The target was bacterial acetyl-coenzyme A synthetase.

Target sequence: MGLPSPQYDVDLLAPDGRPVEVGEQGQIVVRTDKRHPIGLFRGYYRNETLTNEAHHDGIYYTGDLAWKDEDGYFWFVGRADDVIKSSGYRIGPFEVESALMTHPAVVECAITGVPDEIRGQVVKATVILSNEYKDKAGEALVKTLQEHVKQVTAPYKYPRIIEFVDELPKTISGKIRRVAIREKDGSNPTKE

Starting minibinder sequence: QKSDLELLREAQARFEEVDERTGGDKEALRKEAFRLARELRRNGVPHEMASMILTNILDYVNQ

Predicted structure:
Amino acid sequence: MGLPSPQYDVDLLAPDGRPVEVGEQGQIVVRTDKRHPIGLFRGYYRNETLTNEAHHDGIYYTGDLAWKDEDGYFWFVGRADDVIKSSGYRIGPFEVESALMTHPAVVECAITGVPDEIRGQVVKATVILSNEYKDKAGEALVKTLQEHVKQVTAPYKYPRIIEFVDELPKTISGKIRRVAIREKDGSNPTKE
Amino acid sequence: QKSDLELLREAQARFEEVDERTGGDKEALRKEAFRLARELRRNGVPHEMASMILTNILDYVNQ
Repeated sequence: MGLPSPQYDVDLLAPDGRPVEVGEQGQIVVRTDKRHPIGLFRGYYRNETLTNEAHHDGIYYTGDLAWKDEDGYFWFVGRADDVIKSSGYRIGPFEVESALMTHPAVVECAITGVPDEIRGQVVKATVILSNEYKDKAGEALVKTLQEHVKQVTAPYKYPRIIEFVDELPKTISGKIRRVAIREKDGSNPTKE
Repeated sequence: QKSDLELLREAQARFEEVDERTGGDKEALRKEAFRLARELRRNGVPHEMASMILTNILDYVNQ
């Protein structure tokens, strides 16, 4: 039973605030009452509306989800506000994006949720095709990529909608702006 | 030698063998999930791909 180790300023908490067990998903937190990594705190504070809501009771909630293994290593899952809830399943964009990136047709992609009357949300992939596959854009390639994701991950995680684009919206630092994609699709999963 | 995709498929098959052999023992399956993810990393599979398989397996186990 113990207080945190020398690394106790970083931990993984369940939604109810307790430390997670091995194999349980949680949110990465930073205790702010001891040491403040200037870069981490400053980055979240300046660039995310969640920064002001994320820091309370001496704990900064990063919004990043992970698993913890028996050796204490974290395995990144994705951001909590990017999680897609489809037919009762929780689907992380990072997992689906990684699966698509294993196919040679995909140079880059972004995974977002789109509102759906039956499922709550459905998974959408916005994909930049490689030069080799640009002339093959169409229904057949869509089905090929969907089956690829089903085989690499799970049948329920495949993108039901695939859009081929020439570019993805990005920040100045080159990170994909999923909020911009969701706003273009007429949804905003970050409210509430 | 083996591609990242081939290694991922082999990890999936090995997980299914343990699932069958243990009768779905959740503790055994969680241990196997992390073992497979670490092995993928040792074989040069990128962190994001190893984490993808780990998440897929743990989502299955924890349902």

All structures and effects described here came from computational prediction, and binding was never measured.

## Step 1: Q12K/K31R

In the starting binder, Gln12 hydrogen-bonded to the backbone of target Val152, while Lys31 only grazed target Glu70. The predicted outcome of Q12K/K31R was a gain of affinity, and this variant became the template. Lys12 bonded to the target backbone at both Val152 and Thr153, whereas Arg31 had no persistent contact. Lysine's positive tip may suit exposed carbonyls at the end of this target helix, although neither change was tested alone.

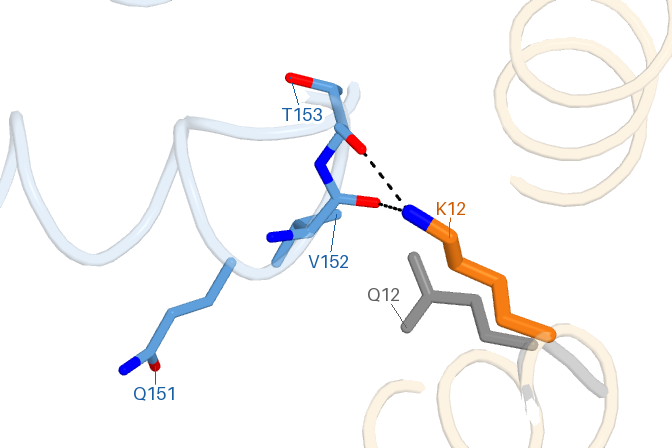
Q12K beside target Gln151, Val152 and Thr153, with the old side chain in gray, the new one in orange and target residues in blue. These views use one predicted model apiece and draw its polar contacts as dashes; some don't hold up in repeat predictions, and the text doesn't count them.

## Step 2: K12L/L54V

Binder Lys12 held the target backbone at Val152 and Thr153, and Leu54 rested against target Trp67 and Trp75. According to the structural model, K12L/L54V greatly decreased binding, and the template was kept. No reliable bound arrangement emerged. Leucine's side chain cannot hydrogen-bond and valine has less reach toward the tryptophans, so either could have been responsible.

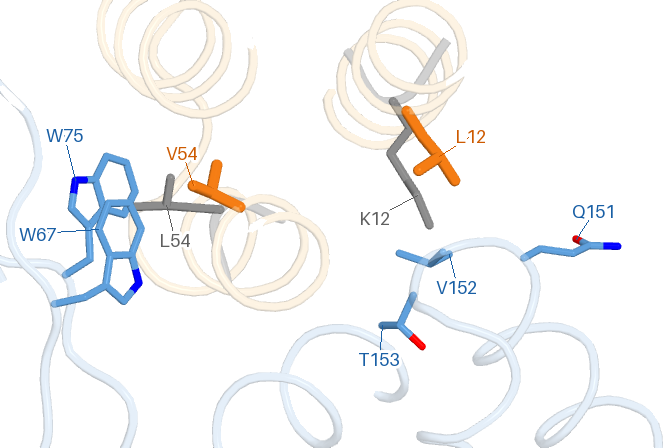
K12L/L54V with target Trp67, Trp75, Gln151, Val152 and Thr153.

## Step 3: R9H/F34D

Binder Arg9 had no lasting contact, while Phe34 lay across target Val22, Gly23, Trp67, Lys68, Asp69 and Trp75. Introducing R9H/F34D brought a large predicted decline in binding, so the template stood. The binder could not be placed with confidence. Replacing a broad ring with a small acid near target Asp69 was the likelier cause, though the changes were not separated.

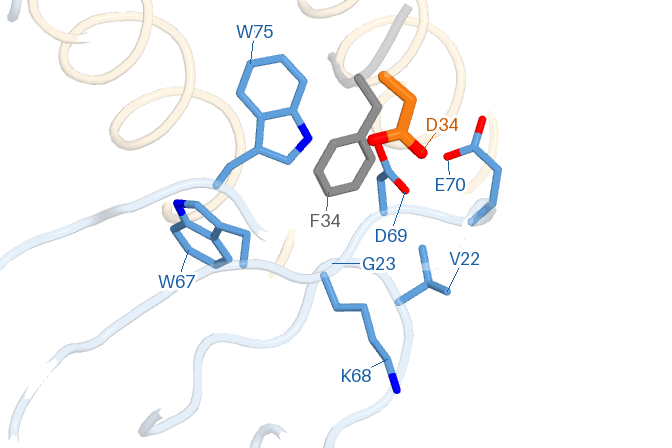
F34D, superposed on the template's pose, with target Val22, Gly23, Trp67, Lys68, Asp69, Glu70 and Trp75.

## Step 4: R38K/L58M

Binder Arg38 formed salt bridges with target Asp69 and Glu70 and leaned on Trp75, while binder Leu58 contacted target Trp67. For R38K/L58M, predicted affinity was essentially unchanged, and the template was retained. Lys38 lost the salt bridges and only brushed target Asp71, but Met58 reached both Gly23 and Trp67. New contacts elsewhere, including a hydrogen bond from binder His47 to target Tyr73, may have offset the loss.

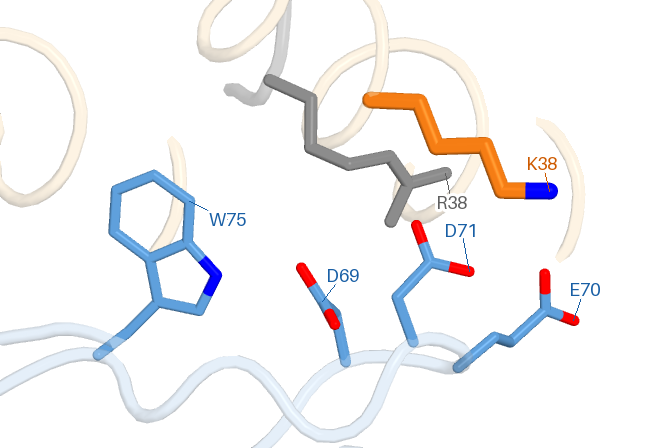
R38K with target Asp69, Glu70, Asp71 and Trp75.

## Step 5: L54I/L58V

Both binder leucines lay against target Trp67, and Leu54 also met Trp75. The model indicated that L54I/L58V decreased binding, and neither change was adopted. Ile54 kept the same partners and Val58 added target Gly23, so the contacts did not explain the result. Side chains branched at the β-carbon are less favorable in helices and may also have fitted the tryptophans less closely.

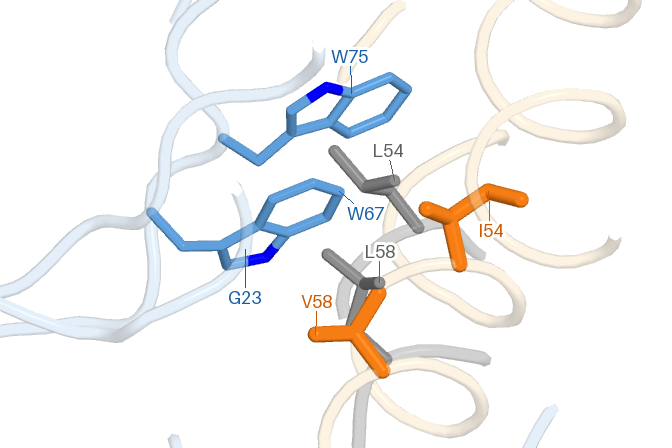
L54I/L58V with target Gly23, Trp67 and Trp75.

## Step 6: D59A

Binder Asp59 formed a salt bridge with target Lys157 but also sat near the like charge of Glu95. Introducing D59A gave a decline in predicted binding, leaving the template in place. Ala59 scarcely reached either residue, and binder Met49 and Met52 lost some of their packing. The attraction to Lys157 apparently outweighed any repulsion from Glu95.

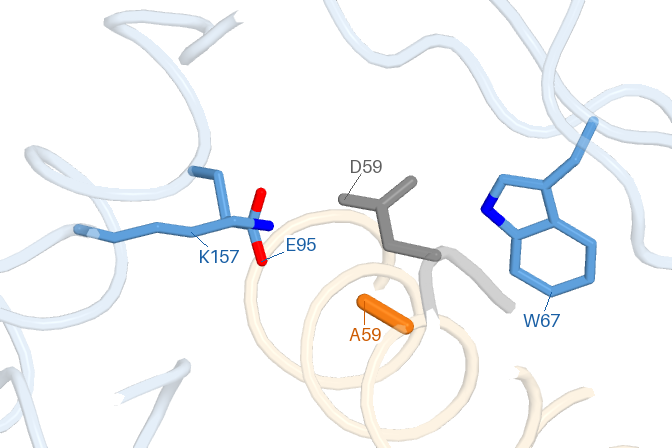
D59A with target Trp67, Glu95 and Lys157.

## Step 7: L5I/L58F

Binder Leu5 rested on target His148, and Leu58 on target Trp67. The predicted outcome of L5I/L58F was a large loss of affinity, and the template was kept. Ile5 contacted target Thr102 instead, and Phe58 met Gly23 and Trp67. Meanwhile, binder Phe34 lost Trp67 and binder Ala37 lost Trp75. The rigid ring may have disturbed packing around the tryptophans, but L5I could also have contributed.

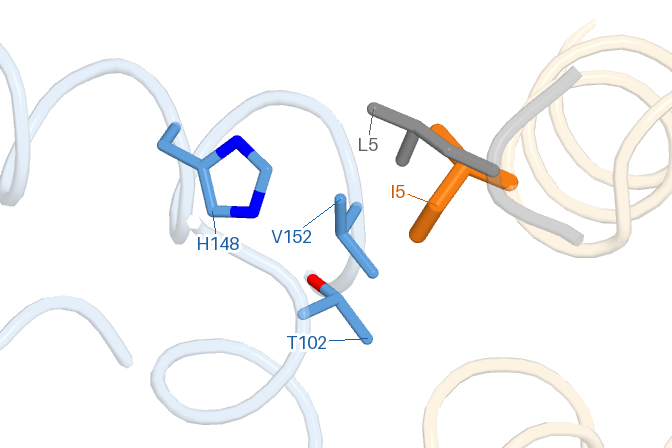
L5I with target Thr102, His148 and Val152.

## Step 8: A37F/L58V

The methyl group of binder Ala37 sat against target Trp75, and binder Leu58 against Trp67. In the structural model, A37F/L58V sharply decreased binding, so the template remained. No dependable complex was obtained. Because the complex had survived L58V in step 5, crowding by a phenyl ring at position 37 seemed the more probable cause.

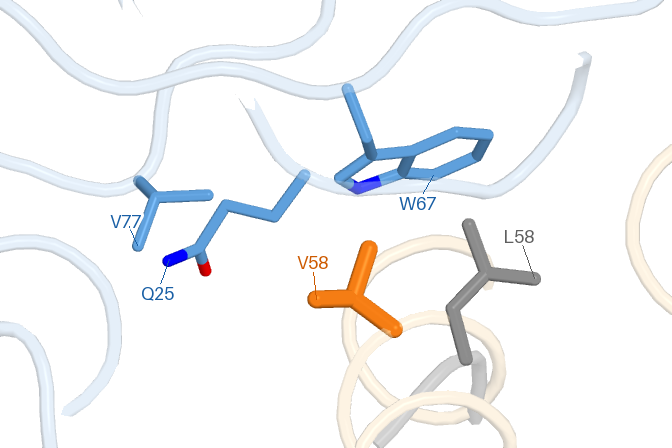
L58V with target Gln25, Trp67 and Val77.

## Step 9: F34E/L54V

Binder Phe34 and Leu54 shared target Trp67 and Trp75, with Phe34 extending to Val22, Gly23, Lys68 and Asp69. Introducing F34E/L54V led to a steep decline in predicted binding, and the pair was discarded. The binder's position became uncertain. Both changes reduced the nonpolar surface offered to the tryptophans, and glutamate may additionally have been repelled by target Asp69.

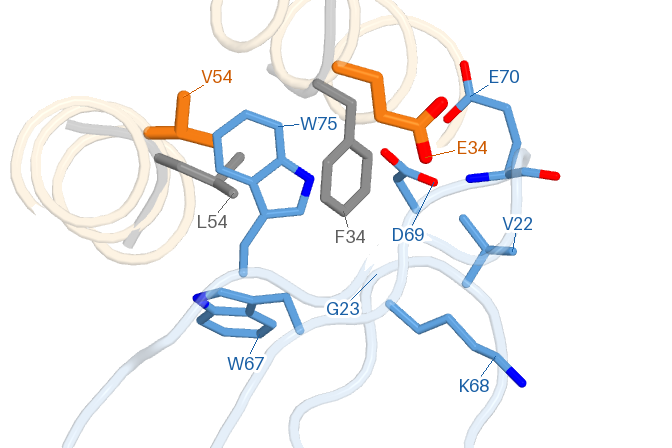
F34E/L54V, superposed on the template's pose, with target Val22, Gly23, Trp67, Lys68, Asp69, Glu70 and Trp75.

## Step 10: L54Y

Binder Leu54, which contacted target Trp67 and Trp75, was replaced on its own. For L54Y, the prediction was a large loss of affinity, and the template stood. No trustworthy binding mode was found. Tyrosine was probably too bulky, and together with the valine and isoleucine variants it suggested a space closely matched to leucine.

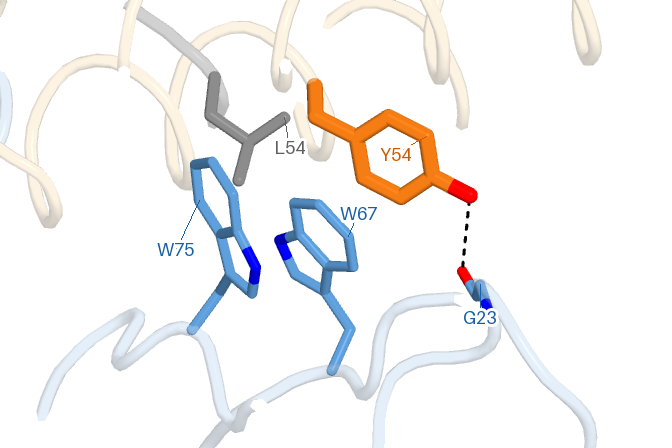
L54Y with target Gly23, Trp67 and Trp75.

## Step 11: M52F

Binder Met52 nestled among target Glu95, Ser98, Ala99, Val152 and Thr153. According to the model, M52F decreased binding, and it was not carried forward. Phe52 gained target Phe94 but lost Thr153, and the hydrogen bonds from binder Lys12 and Asn56 to the Thr153 backbone disappeared. Flexible methionine likely fitted between these target helices in a way that a rigid ring could not.

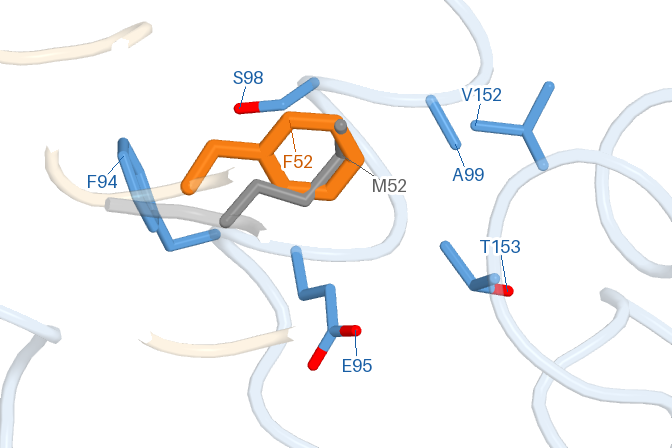
M52F with target Phe94, Glu95, Ser98, Ala99, Val152 and Thr153.

## Step 12: L5I/K12Q

Binder Leu5 contacted target His148, and Lys12 bonded to the target backbone at Val152 and Thr153. Introducing L5I/K12Q, which restored the original glutamine, produced a predicted decline in binding, and the template was retained. Ile5 only skimmed target Thr102, and Gln12 hardly reached Val152. The binder's first helix thus seemed to have loosened its hold, consistent with a useful role for Lys12 without isolating it.

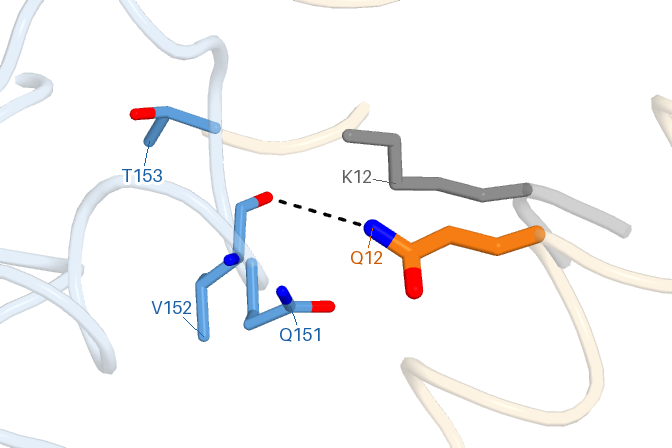
K12Q with target Gln151, Val152 and Thr153.

## Step 13: F34W/R41L

Binder Phe34 covered the patch around target Trp67 and Trp75, and binder Arg41 lay against Trp75. The predicted outcome of F34W/R41L was a severe loss of affinity, so the template was kept. No convincing complex formed. Tryptophan may have overfilled the site, or leucine may have lacked the reach and charge that let arginine pair with an aromatic ring.

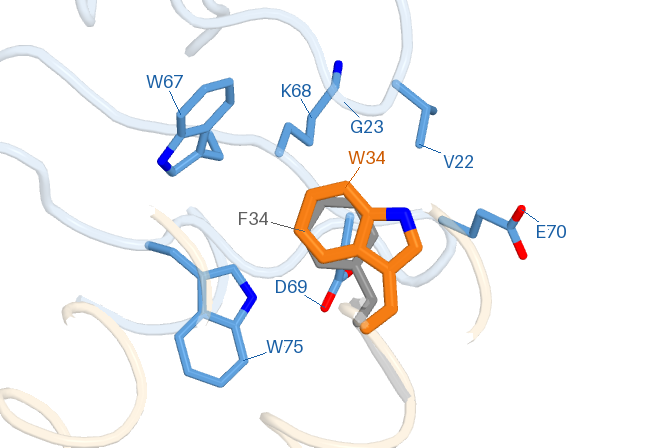
F34W with target Val22, Gly23, Trp67, Lys68, Asp69, Glu70 and Trp75.

## Step 14: R38K/L58W

Binder Arg38 engaged target Asp69, Glu70 and Trp75, while Leu58 adjoined target Trp67. The model indicated that R38K/L58W greatly decreased binding, and the pair was set aside. The binder had no well-defined position. Since R38K had been tolerated alongside methionine in step 4, the bulk of Trp58 was the likely cause, in keeping with the phenylalanine variant.

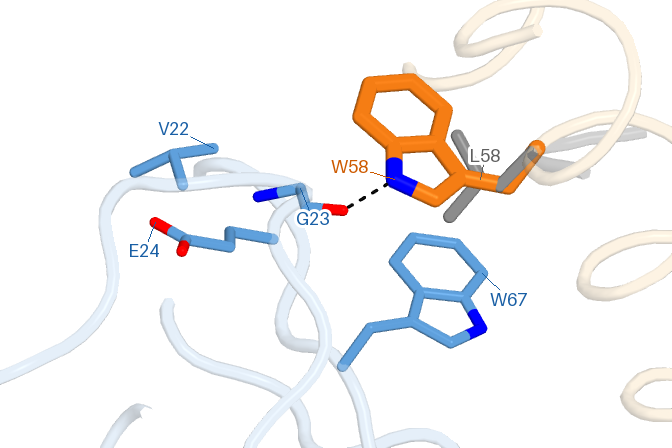
L58W with target Val22, Gly23, Glu24 and Trp67.

## Step 15: N56T

Binder Asn56 hydrogen-bonded to target Glu95 and to the backbone of Thr153, against which it also packed. Introducing N56T gave an improvement in predicted binding, and the variant became the new template. Thr56 gave up the bond to Thr153 but kept that packing, and bonded to Glu95 through both side chain and backbone. Neighboring binder Thr55 also regained contact with Glu95, suggesting that the compact threonine let this helix settle closer.

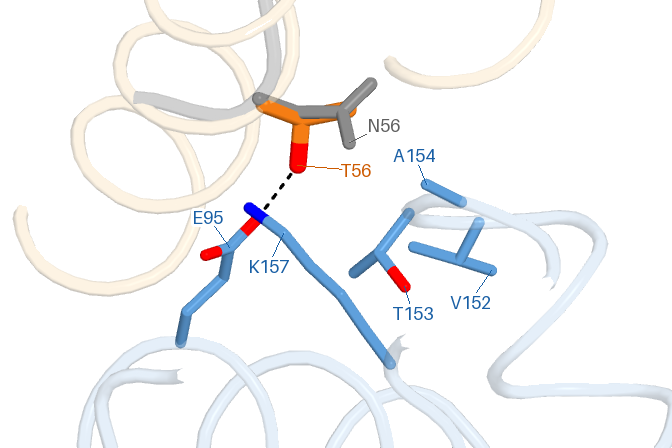
N56T with target Glu95, Val152, Thr153, Ala154 and Lys157.

## Step 16: N62S

Near the binder's C-terminus, Asn62 hydrogen-bonded to the backbone of target Gly23. For N62S, the predicted outcome was a large loss of affinity, and the N56T template stood. Ser62 made no stable contact, and binder Phe34 slipped off target Lys68 and Trp75. Serine was probably too short to keep a bond that helped position this end of the binder.

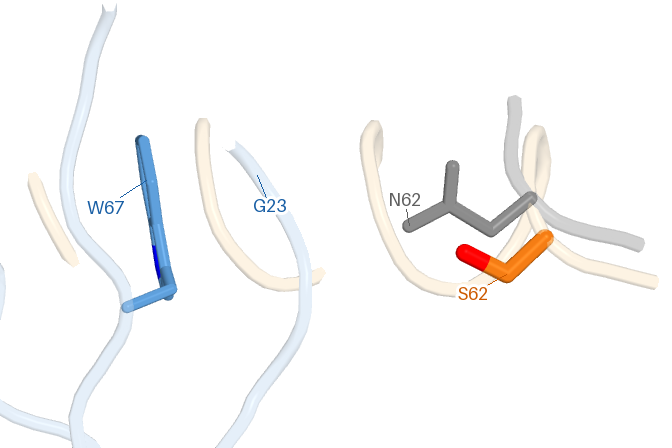
N62S with target Gly23 and Trp67.

## Step 17: E48N/S51V

Binder Glu48 lay against target Phe94, and Ser51 only lightly touched target Trp75, Phe76 and Phe94. According to the structural model, E48N/S51V increased binding, and both changes entered the template. Asn48 kept Phe94 and added hydrogen bonds to target Ser98. Val51 packed against target Trp75, Val77 and Phe94, while binder His47 left Trp75 and bonded to the Phe76 backbone. Better filling of a hydrophobic hollow and the new polar contacts were both plausible contributors.

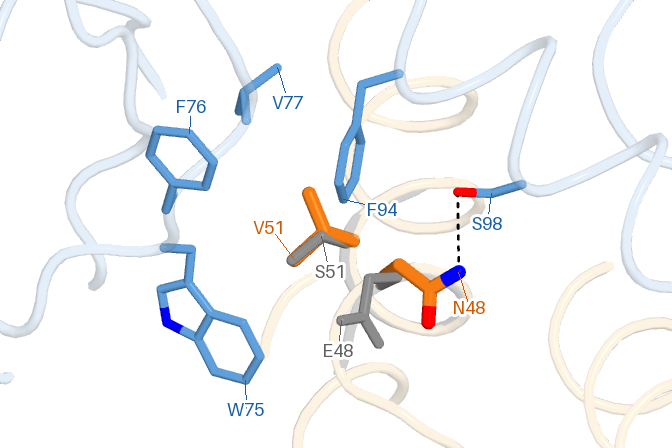
E48N/S51V with target Trp75, Phe76, Val77, Phe94 and Ser98.

## Step 18: I53E

Binder Ile53 made only marginal contact with target Val152. Introducing I53E caused a large predicted decline in binding, and the template was kept. Glu53 was equally marginal, so its own contacts offered no explanation. However, binder Leu5 lost target His148, and binder Phe34 lost Trp67 and Lys68. Ile53 may have supported the binder's helical core, where a charge would be poorly accommodated.

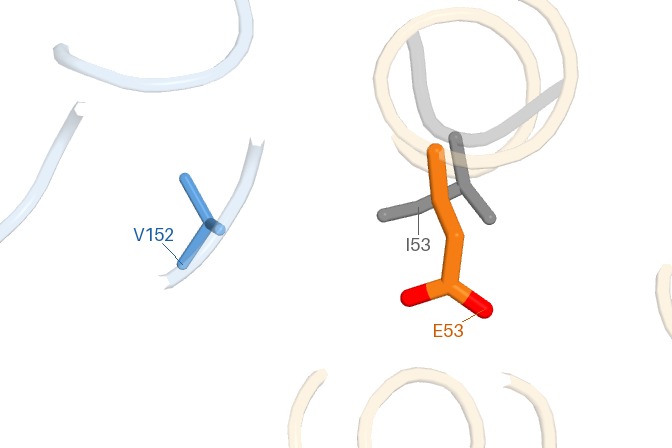
I53E with target Val152.

## Final design and target preferences

The best design came from step 17 and carried Q12K/K31R/E48N/S51V/N56T. Its interface was modelled with confidence, and its predicted binding was far better than that of the starting design.

Final sequence: QKSDLELLREAKARFEEVDERTGGDKEALRREAFRLARELRRNGVPHNMAVMILTTILDYVNQ

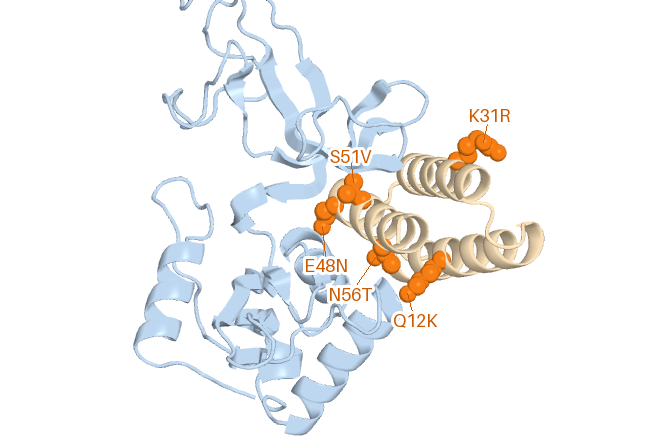
The final complex, with the target in pale blue, the binder in pale orange and side chains that differ from the start as orange spheres.

The predictions favored closely fitted nonpolar side chains around target Trp67 and Trp75: binder Phe34, a small Ala37, Val51, Leu54, and leucine or possibly methionine at position 58. Beside the target's helices, they favored flexible Met52 and compact Thr56, with Leu5 against target His148 and a nonpolar Ile53 apparently supporting the fold.

Among polar contacts, the predictions favored binder Lys12 at the target backbone near Thr153, Asn48 at target Ser98, Asp59 at target Lys157 and Asn62 at target Gly23. Binder Arg38 and Arg41 stayed against Trp75, although the salt bridges of Arg38 appeared dispensable in one variant.

The predictions argued against acids at binder positions 34 and 53, aromatic rings at 37, 52, 54 and 58, β-branched replacements for the interface leucines, and shorter side chains at 59 and 62. Preferences at positions 52, 53, 56, 59 and 62, and the rejection of tyrosine at 54, rested on single changes; the rest were inferred from paired changes and were less certain.